Designing a minibinder against a Veillonella YhcH/YjgK/YiaL family protein

This site on a YhcH/YjgK/YiaL family protein from an unclassified Veillonella poses a mixed chemical problem: aromatic rings, exposed backbone and charges of both signs lie close together. All structures and binding effects described here are computed, not measured.

Target sequence: MIYQNIAIDYTQFRYPKAVERALEFLKAHDFTTFAGGRYPIEGDLMYANVDIVNTRVYEETKIEGHKDYMDVQFLVAGEEQMEILIRQTFPDVVEAYDDKDCYFYDPTESGTVKIDVRPGDYCIFYPGELHRTLIAPNEVQEIRKVVVKIHKSLLAE

Starting binder, 63 residues: KKPPLDEEDVDFFAEQLRKAIEQFGPELAAEEAMKENLRYAFEQKGWYYSEEDAERVIARVRQ

The predicted pose of the binder on its target:
Amino acid sequence: MIYQNIAIDYTQFRYPKAVERALEFLKAHDFTTFAGGRYPIEGDLMYANVDIVNTRVYEETKIEGHKDYMDVQFLVAGEEQMEILIRQTFPDVVEAYDDKDCYFYDPTESGTVKIDVRPGDYCIFYPGELHRTLIAPNEVQEIRKVVVKIHKSLLAE
Amino acid sequence: KKPPLDEEDVDFFAEQLRKAIEQFGPELAAEEAMKENLRYAFEQKGWYYSEEDAERVIARVRQ
Repeated sequence: MIYQNIAIDYTQFRYPKAVERALEFLKAHDFTTFAGGRYPIEGDLMYANVDIVNTRVYEETKIEGHKDYMDVQFLVAGEEQMEILIRQTFPDVVEAYDDKDCYFYDPTESGTVKIDVRPGDYCIFYPGELHRTLIAPNEVQEIRKVVVKIHKSLLAE
Repeated sequence: KKPPLDEEDVDFFAEQLRKAIEQFGPELAAEEAMKENLRYAFEQKGWYYSEEDAERVIARVRQ
């Protein structure tokens, strides 16, 4: 898991080229007015989801993970808290969506790391890294975020 | 929400998709890319995806 800000020169961090392409994509567009939906970058191997969604009270949020795709989650507007589970033993899968590469885990677990995400911040979740997102740090509100999905095959240099 | 979309909803999604193509560029104008955009957009607005409704929206955009 990586937590960083889009305004900081990321070339110094020596990310995989696919991650740099995702960050270049995020910098190339002003997402403040984009329609919600899925946008292509490289067929099924890389695409962006523009989410215009409400945050939720903590108890209503879900823990999720992905097997085949990396997430680059970029907050455009609003406030969001995230919780990351860093563990040797994971909670049970309670819902599985193979066709969406999305798996939900026992939501009664709590994470090890909590972050308050601000607009311009991005979080990178490798395949298999469990995360709880859309947590309202204060009042429930509508937020705008972009999630770039990167297929793990693009991470094999 | 179950298909079909009414005319107001078709107009809404068509205008949003048209705007998305203008903002993003011609790669989104490919039919498969438009259908994937609409699948996500429909679900985000609480609609079950219908390929027939997606085709109605695309036809409206291409007018």

The starting design is the first baseline. Its first helix and the following loop lie against the target around Phe34 and Tyr39, while its second helix meets the target's charged Arg38, Asp51 and Lys100. Every substitution below is in the binder.

1. Glycine in place of Phe24, with phenylalanine in place of Glu36, decreases predicted affinity sharply. In helix 1, Phe24 rests against target Phe25, His29, Tyr39 and Pro40, whereas glycine only grazes Tyr39. In helix 2, Phe36 trades a salt bridge to target Arg38 for packing against Arg38, Pro40 and Tyr47. Either substitution could be responsible, and neither is kept.

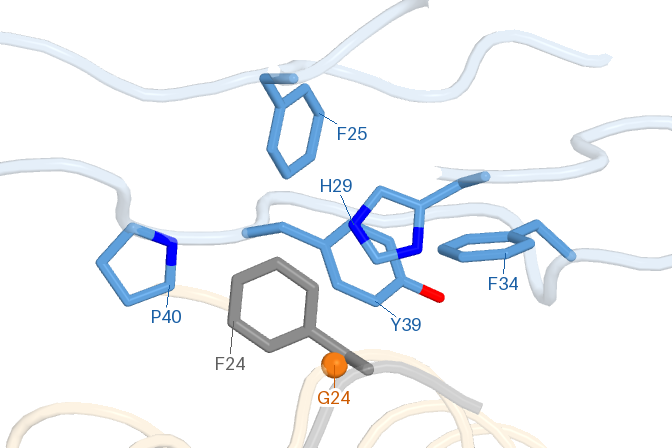
Glycine in place of Phe24, with the old side chain gray, the new residue orange, and target Phe25, His29, Phe34, Tyr39 and Pro40 blue. Only one of the repeated predictions is pictured each time, with dashes for its possible hydrogen bonds; the text goes by what most predictions agree on, which may be fewer bonds.

2. With glutamate in place of Phe24, predicted affinity decreases steeply. Of the ring's target partners, only Tyr39 remains, and binder Gln23 loses its hydrogen bond to the backbone of target Thr33. A carboxylate is probably a poor match for this largely nonpolar patch, so Phe24 stays.

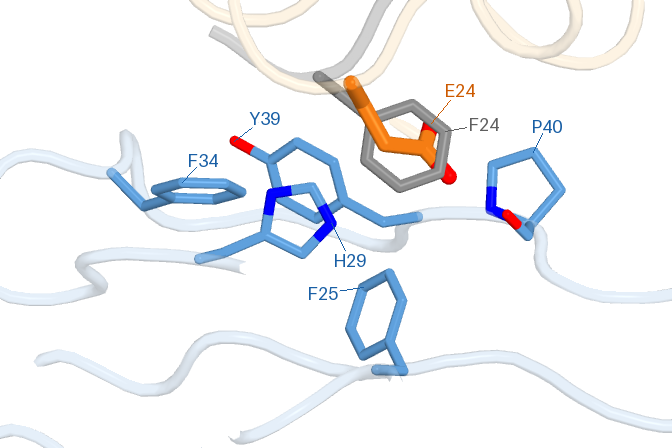
Glutamate in place of Phe24, beside target Phe25, His29, Tyr39 and Pro40.

3. Lysine in place of Leu28 and threonine in place of Asn37 bring a large decrease in predicted affinity. In the baseline, the loop residue Leu28 leans on target Tyr39, and Asn37 in helix 2 hydrogen-bonds to the backbone of target Arg38. The mutant cannot be placed reliably on the target, so contacts cannot explain the result. Both are discarded.

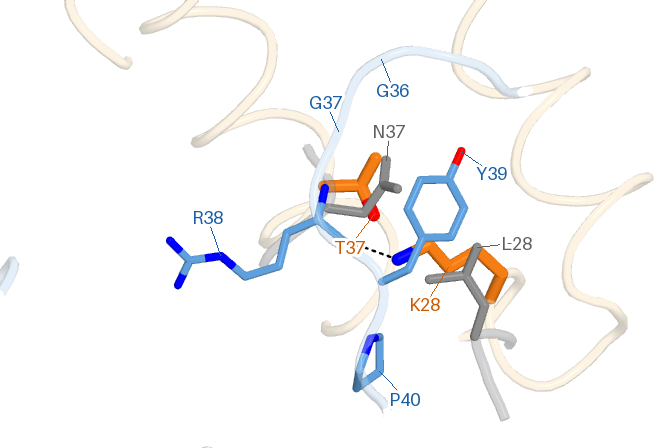
Lysine in place of Leu28 and threonine in place of Asn37, along target Gly36 to Pro40.

4. Aspartate in place of Glu36, with arginine in place of Tyr40, increases predicted affinity. Asp36 keeps the salt bridge to target Arg38, although it sits near the like charge of target Asp44. Arg40, also in helix 2, preserves tyrosine's packing against target Gly37, Arg38 and Asn49, and replaces a hydrogen bond to Asp51 with a salt bridge. The pair may fit this polar surface better, but neither can be credited alone. Both enter the baseline.

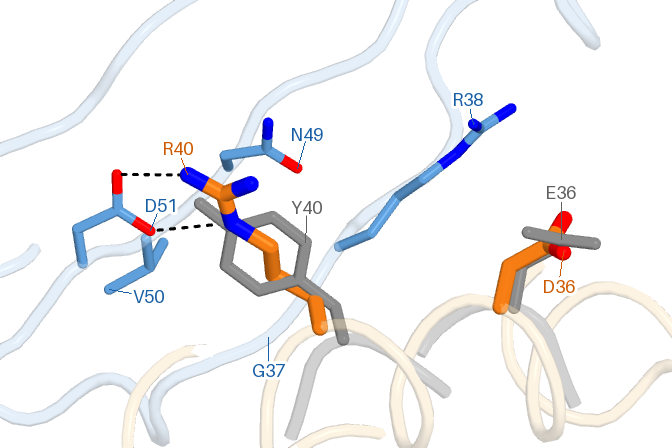
Arginine in place of Tyr40 and aspartate in place of Glu36, with target Arg38, Asn49 and Asp51.

5. Valine in place of Ala33 decreases predicted affinity greatly. This helix 2 alanine only brushes target Pro40, and the mutant yields no trustworthy complex. A branched side chain may crowd the position or weaken the helix, though no contact shows this. Alanine stays.

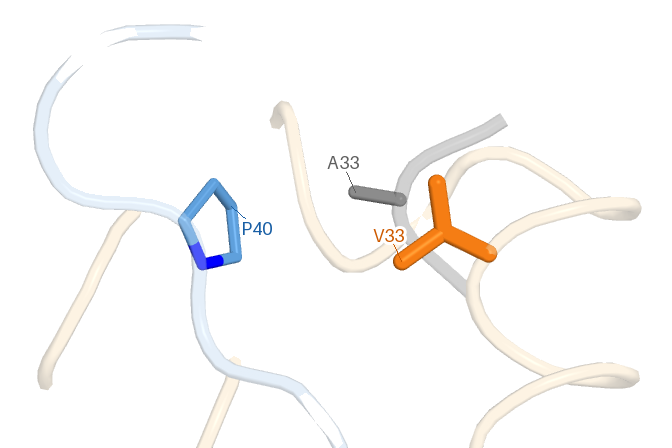
Valine in place of Ala33, near target Pro40.

6. With histidine in place of Gln44, the decrease in predicted affinity is large. From helix 2, glutamine touches target Gly36 and hydrogen-bonds to the backbone of Val50 and Ile52. Histidine instead packs against and hydrogen-bonds to target Asp51. Its ring probably cannot match the reach and geometry of glutamine's amide, and the baseline stands.

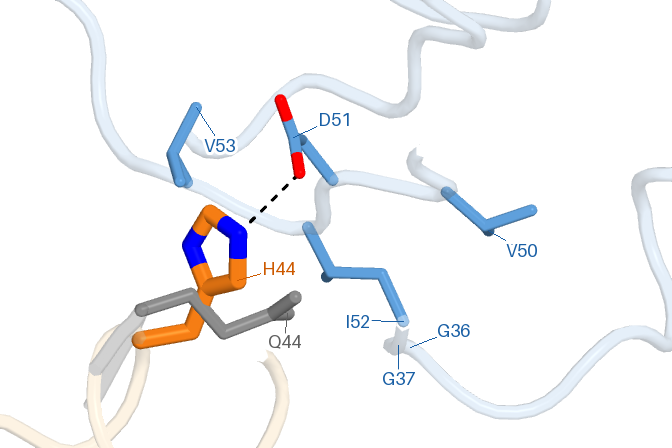
Histidine in place of Gln44, with target Gly36, Val50, Asp51 and Ile52.

7. This mutant has glutamine in place of Asn37 and tyrosine in place of Gln44, and predicted affinity decreases markedly. Both original residues hydrogen-bond to the target's backbone. The modelled complex is too uncertain to show what the replacements do or which matters more, and neither is retained.

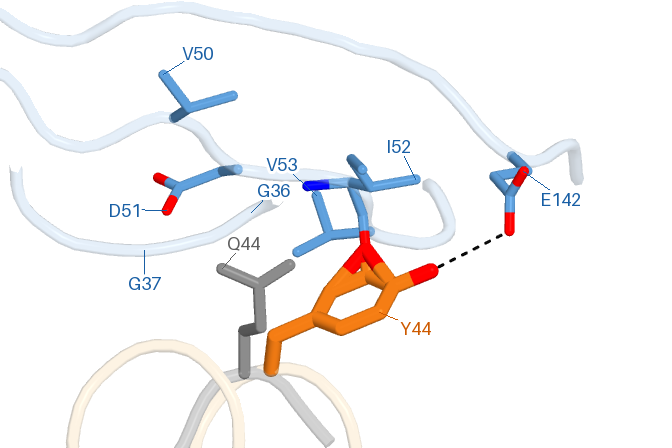
Tyrosine in place of Gln44, with target Val50, Asp51, Ile52 and Glu142.

8. Phenylalanine in place of Gln44 strongly decreases predicted affinity. The ring lies against target Val50, Asp51 and Val53 but cannot form glutamine's hydrogen bonds to the backbone. Packing apparently does not make up for them, so Gln44 remains.

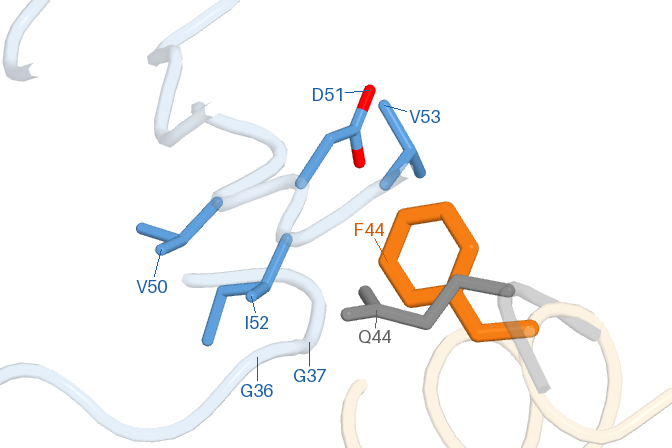
Phenylalanine in place of Gln44, beside target Val50 to Val53.

9. Valine in place of both Gln16 and Glu27 leaves predicted affinity about the same. Position 16 in helix 1 hardly reaches target Ala35 with either side chain. In the loop, Val27 settles against target Pro40, which glutamate only skims. Both positions appear peripheral, and the baseline is unchanged.

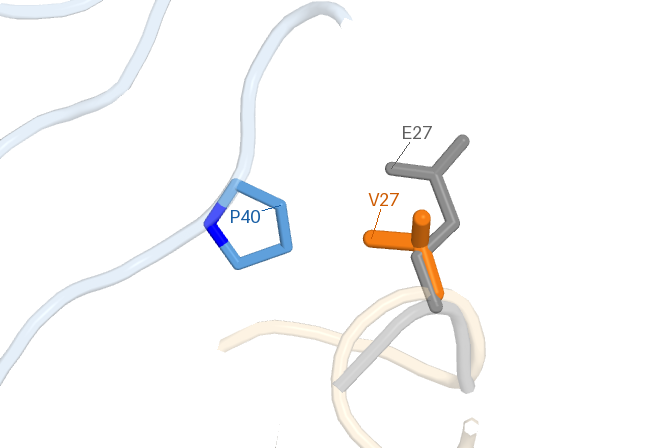
Valine in place of Glu27, near target Pro40.

10. With alanine in place of Phe24 and methionine in place of Leu28, predicted affinity decreases. Alanine still meets target Tyr39 but gives up Phe25 and Pro40, while methionine touches Tyr39 as leucine does. Losing the ring is the likelier cause, although binder Gln23 and Gln44 also rearrange their contacts. Neither substitution is kept.

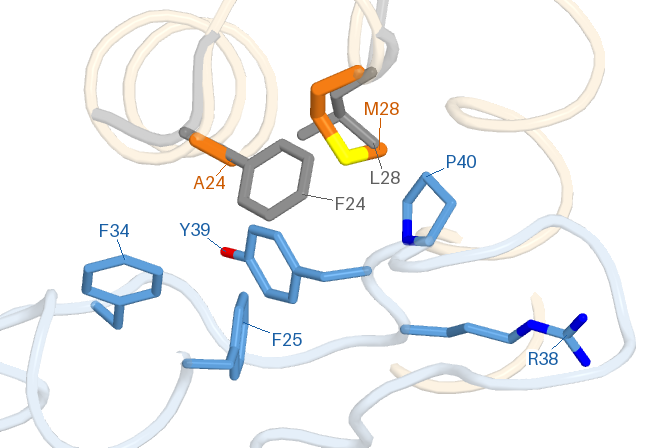
Alanine in place of Phe24 and methionine in place of Leu28, with target Phe25, Tyr39 and Pro40.

11. Phenylalanine in place of Asn37 increases predicted affinity. The hydrogen bond to the backbone of target Arg38 goes, but the ring spreads across target Ala35, Gly36, Gly37, Arg38 and Tyr39. Glycines leave the backbone accessible to a flat ring, and covering this stretch plausibly outweighs the lost bond. Binder Gln16 and Phe24 also gain contact with target Ala35 and His29, respectively. Phe37 joins the baseline.

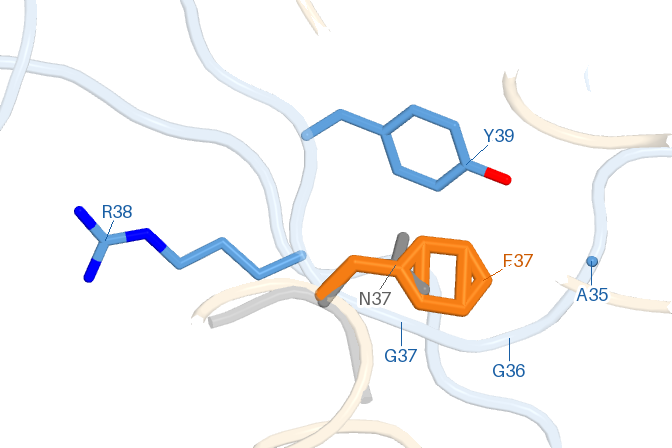
Phenylalanine in place of Asn37, along target Ala35 to Tyr39.

12. Valine in place of Glu27, with asparagine in place of Arg40, makes no clear difference to predicted affinity. Valine again meets target Pro40. Asn40 loses the salt bridge to target Asp51, but keeps the packing against Gly37, Arg38 and Asn49 and hydrogen-bonds to Asn49. The salt bridge may be dispensable, or the substitutions may offset each other. The baseline stands.

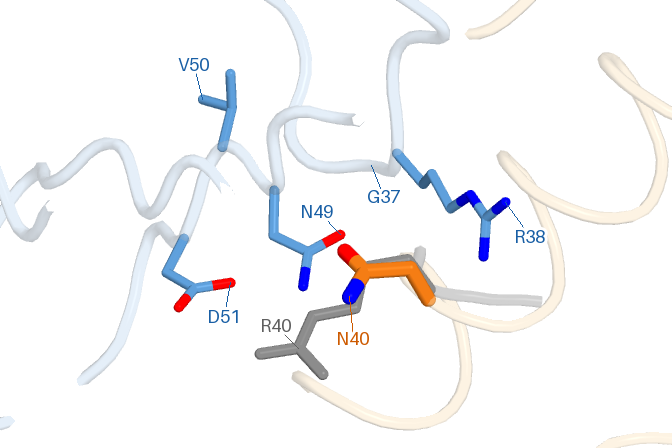
Asparagine in place of Arg40, with target Gly37, Arg38, Asn49 and Asp51.

13. With methionine in place of Leu28, predicted affinity holds roughly steady. Either hydrophobic side chain covers target Tyr39, and new hydrogen bonds from binder Gln23 and Gln44 bring no evident benefit. This supports Ala24 as the cause of the decrease in mutant 10, though the baseline differs. Leucine stays.

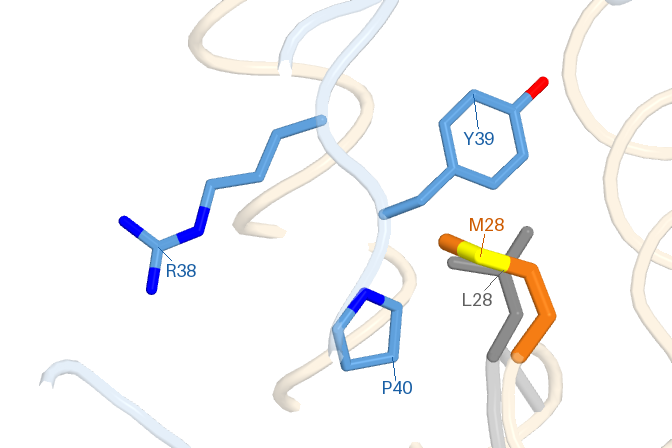
Methionine in place of Leu28, beside target Arg38, Tyr39 and Pro40.

14. Glycine in place of Ala20 and leucine in place of Phe24 leave predicted affinity essentially unchanged. Glycine, in helix 1, loses most of alanine's contact with target Tyr39. Leucine misses target His29 but still reaches Phe25, Tyr39 and Pro40. A bulky aliphatic group may therefore suffice, although new contacts from binder Lys19 to target Thr33 and Ala35 could be compensating. Neither is adopted.

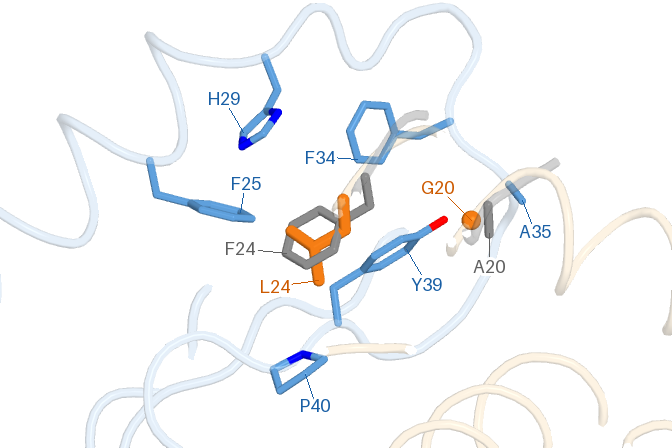
Leucine in place of Phe24 and glycine in place of Ala20, with target Phe25, Ala35, Tyr39 and Pro40.

15. Glutamine in place of Arg40 gives much the same predicted affinity. It keeps the packing against target Gly37, Arg38 and Asn49, and a hydrogen bond to Asp51 replaces the salt bridge. Positive charge thus seems unnecessary here, which cautions against crediting that bridge for mutant 4. Arg40 remains.

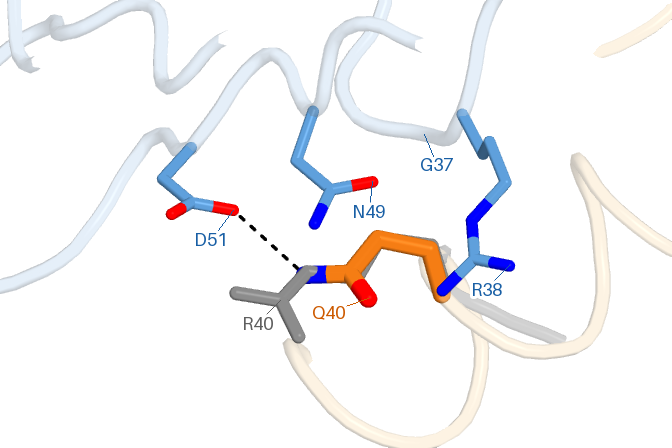
Glutamine in place of Arg40, with target Gly37, Arg38, Asn49 and Asp51.

16. Phenylalanine in place of Gln44, now alongside Phe37, decreases predicted affinity sharply. The ring contacts target Gly36, Asp51 and Val53, but the hydrogen bonds to the Val50 and Ile52 backbone vanish. Broader packing elsewhere apparently does not make them expendable, and glutamine is retained.

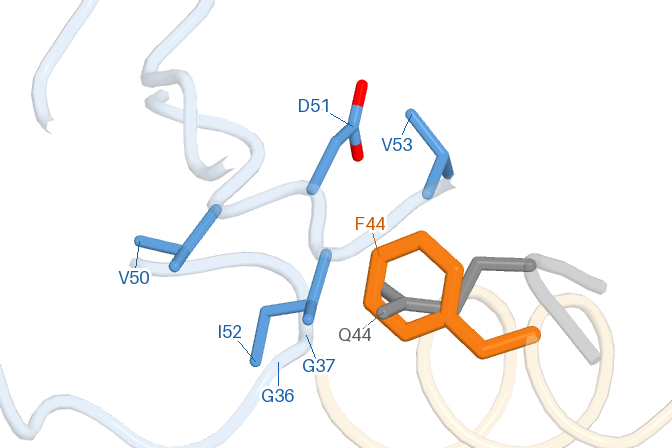
Phenylalanine in place of Gln44, with target Gly36 and Val50 to Val53.

The best design is mutant 11, which carries aspartate in place of Glu36, phenylalanine in place of Asn37 and arginine in place of Tyr40. Its predicted affinity is far higher than the starting design's, and its interface is modelled with confidence.

Final binder: KKPPLDEEDVDFFAEQLRKAIEQFGPELAAEEAMKDFLRRAFEQKGWYYSEEDAERVIARVRQ

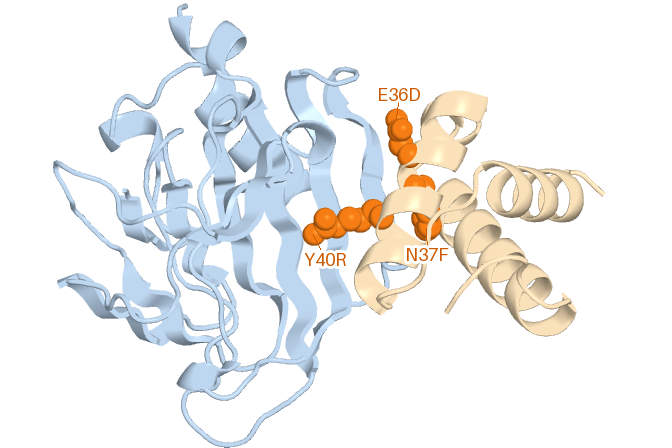
The final complex, with the target pale blue, the binder pale orange and side chains that differ from the start as orange spheres.

The predictions favor an interface carried by binder positions 24, 37 and 44. Position 24 calls for a large hydrophobic side chain against target Phe25, Tyr39 and Pro40, either phenylalanine or possibly leucine. Position 37 does best with an aromatic ring over target Ala35 to Tyr39. Position 44 favors glutamine, whose amide reaches the backbone of target Val50 and Ile52.

Around these, the favored binder has leucine or methionine at 28 against target Tyr39, and a polar residue at 40, charged or neutral, against target Gly37, Arg38 and Asn49. It also pairs Asp36 with target Arg38 and Glu43 with target Lys100, though neither pairing is tested alone. The predictions argue against small or acidic residues at binder position 24, valine at 33, and rings at 44.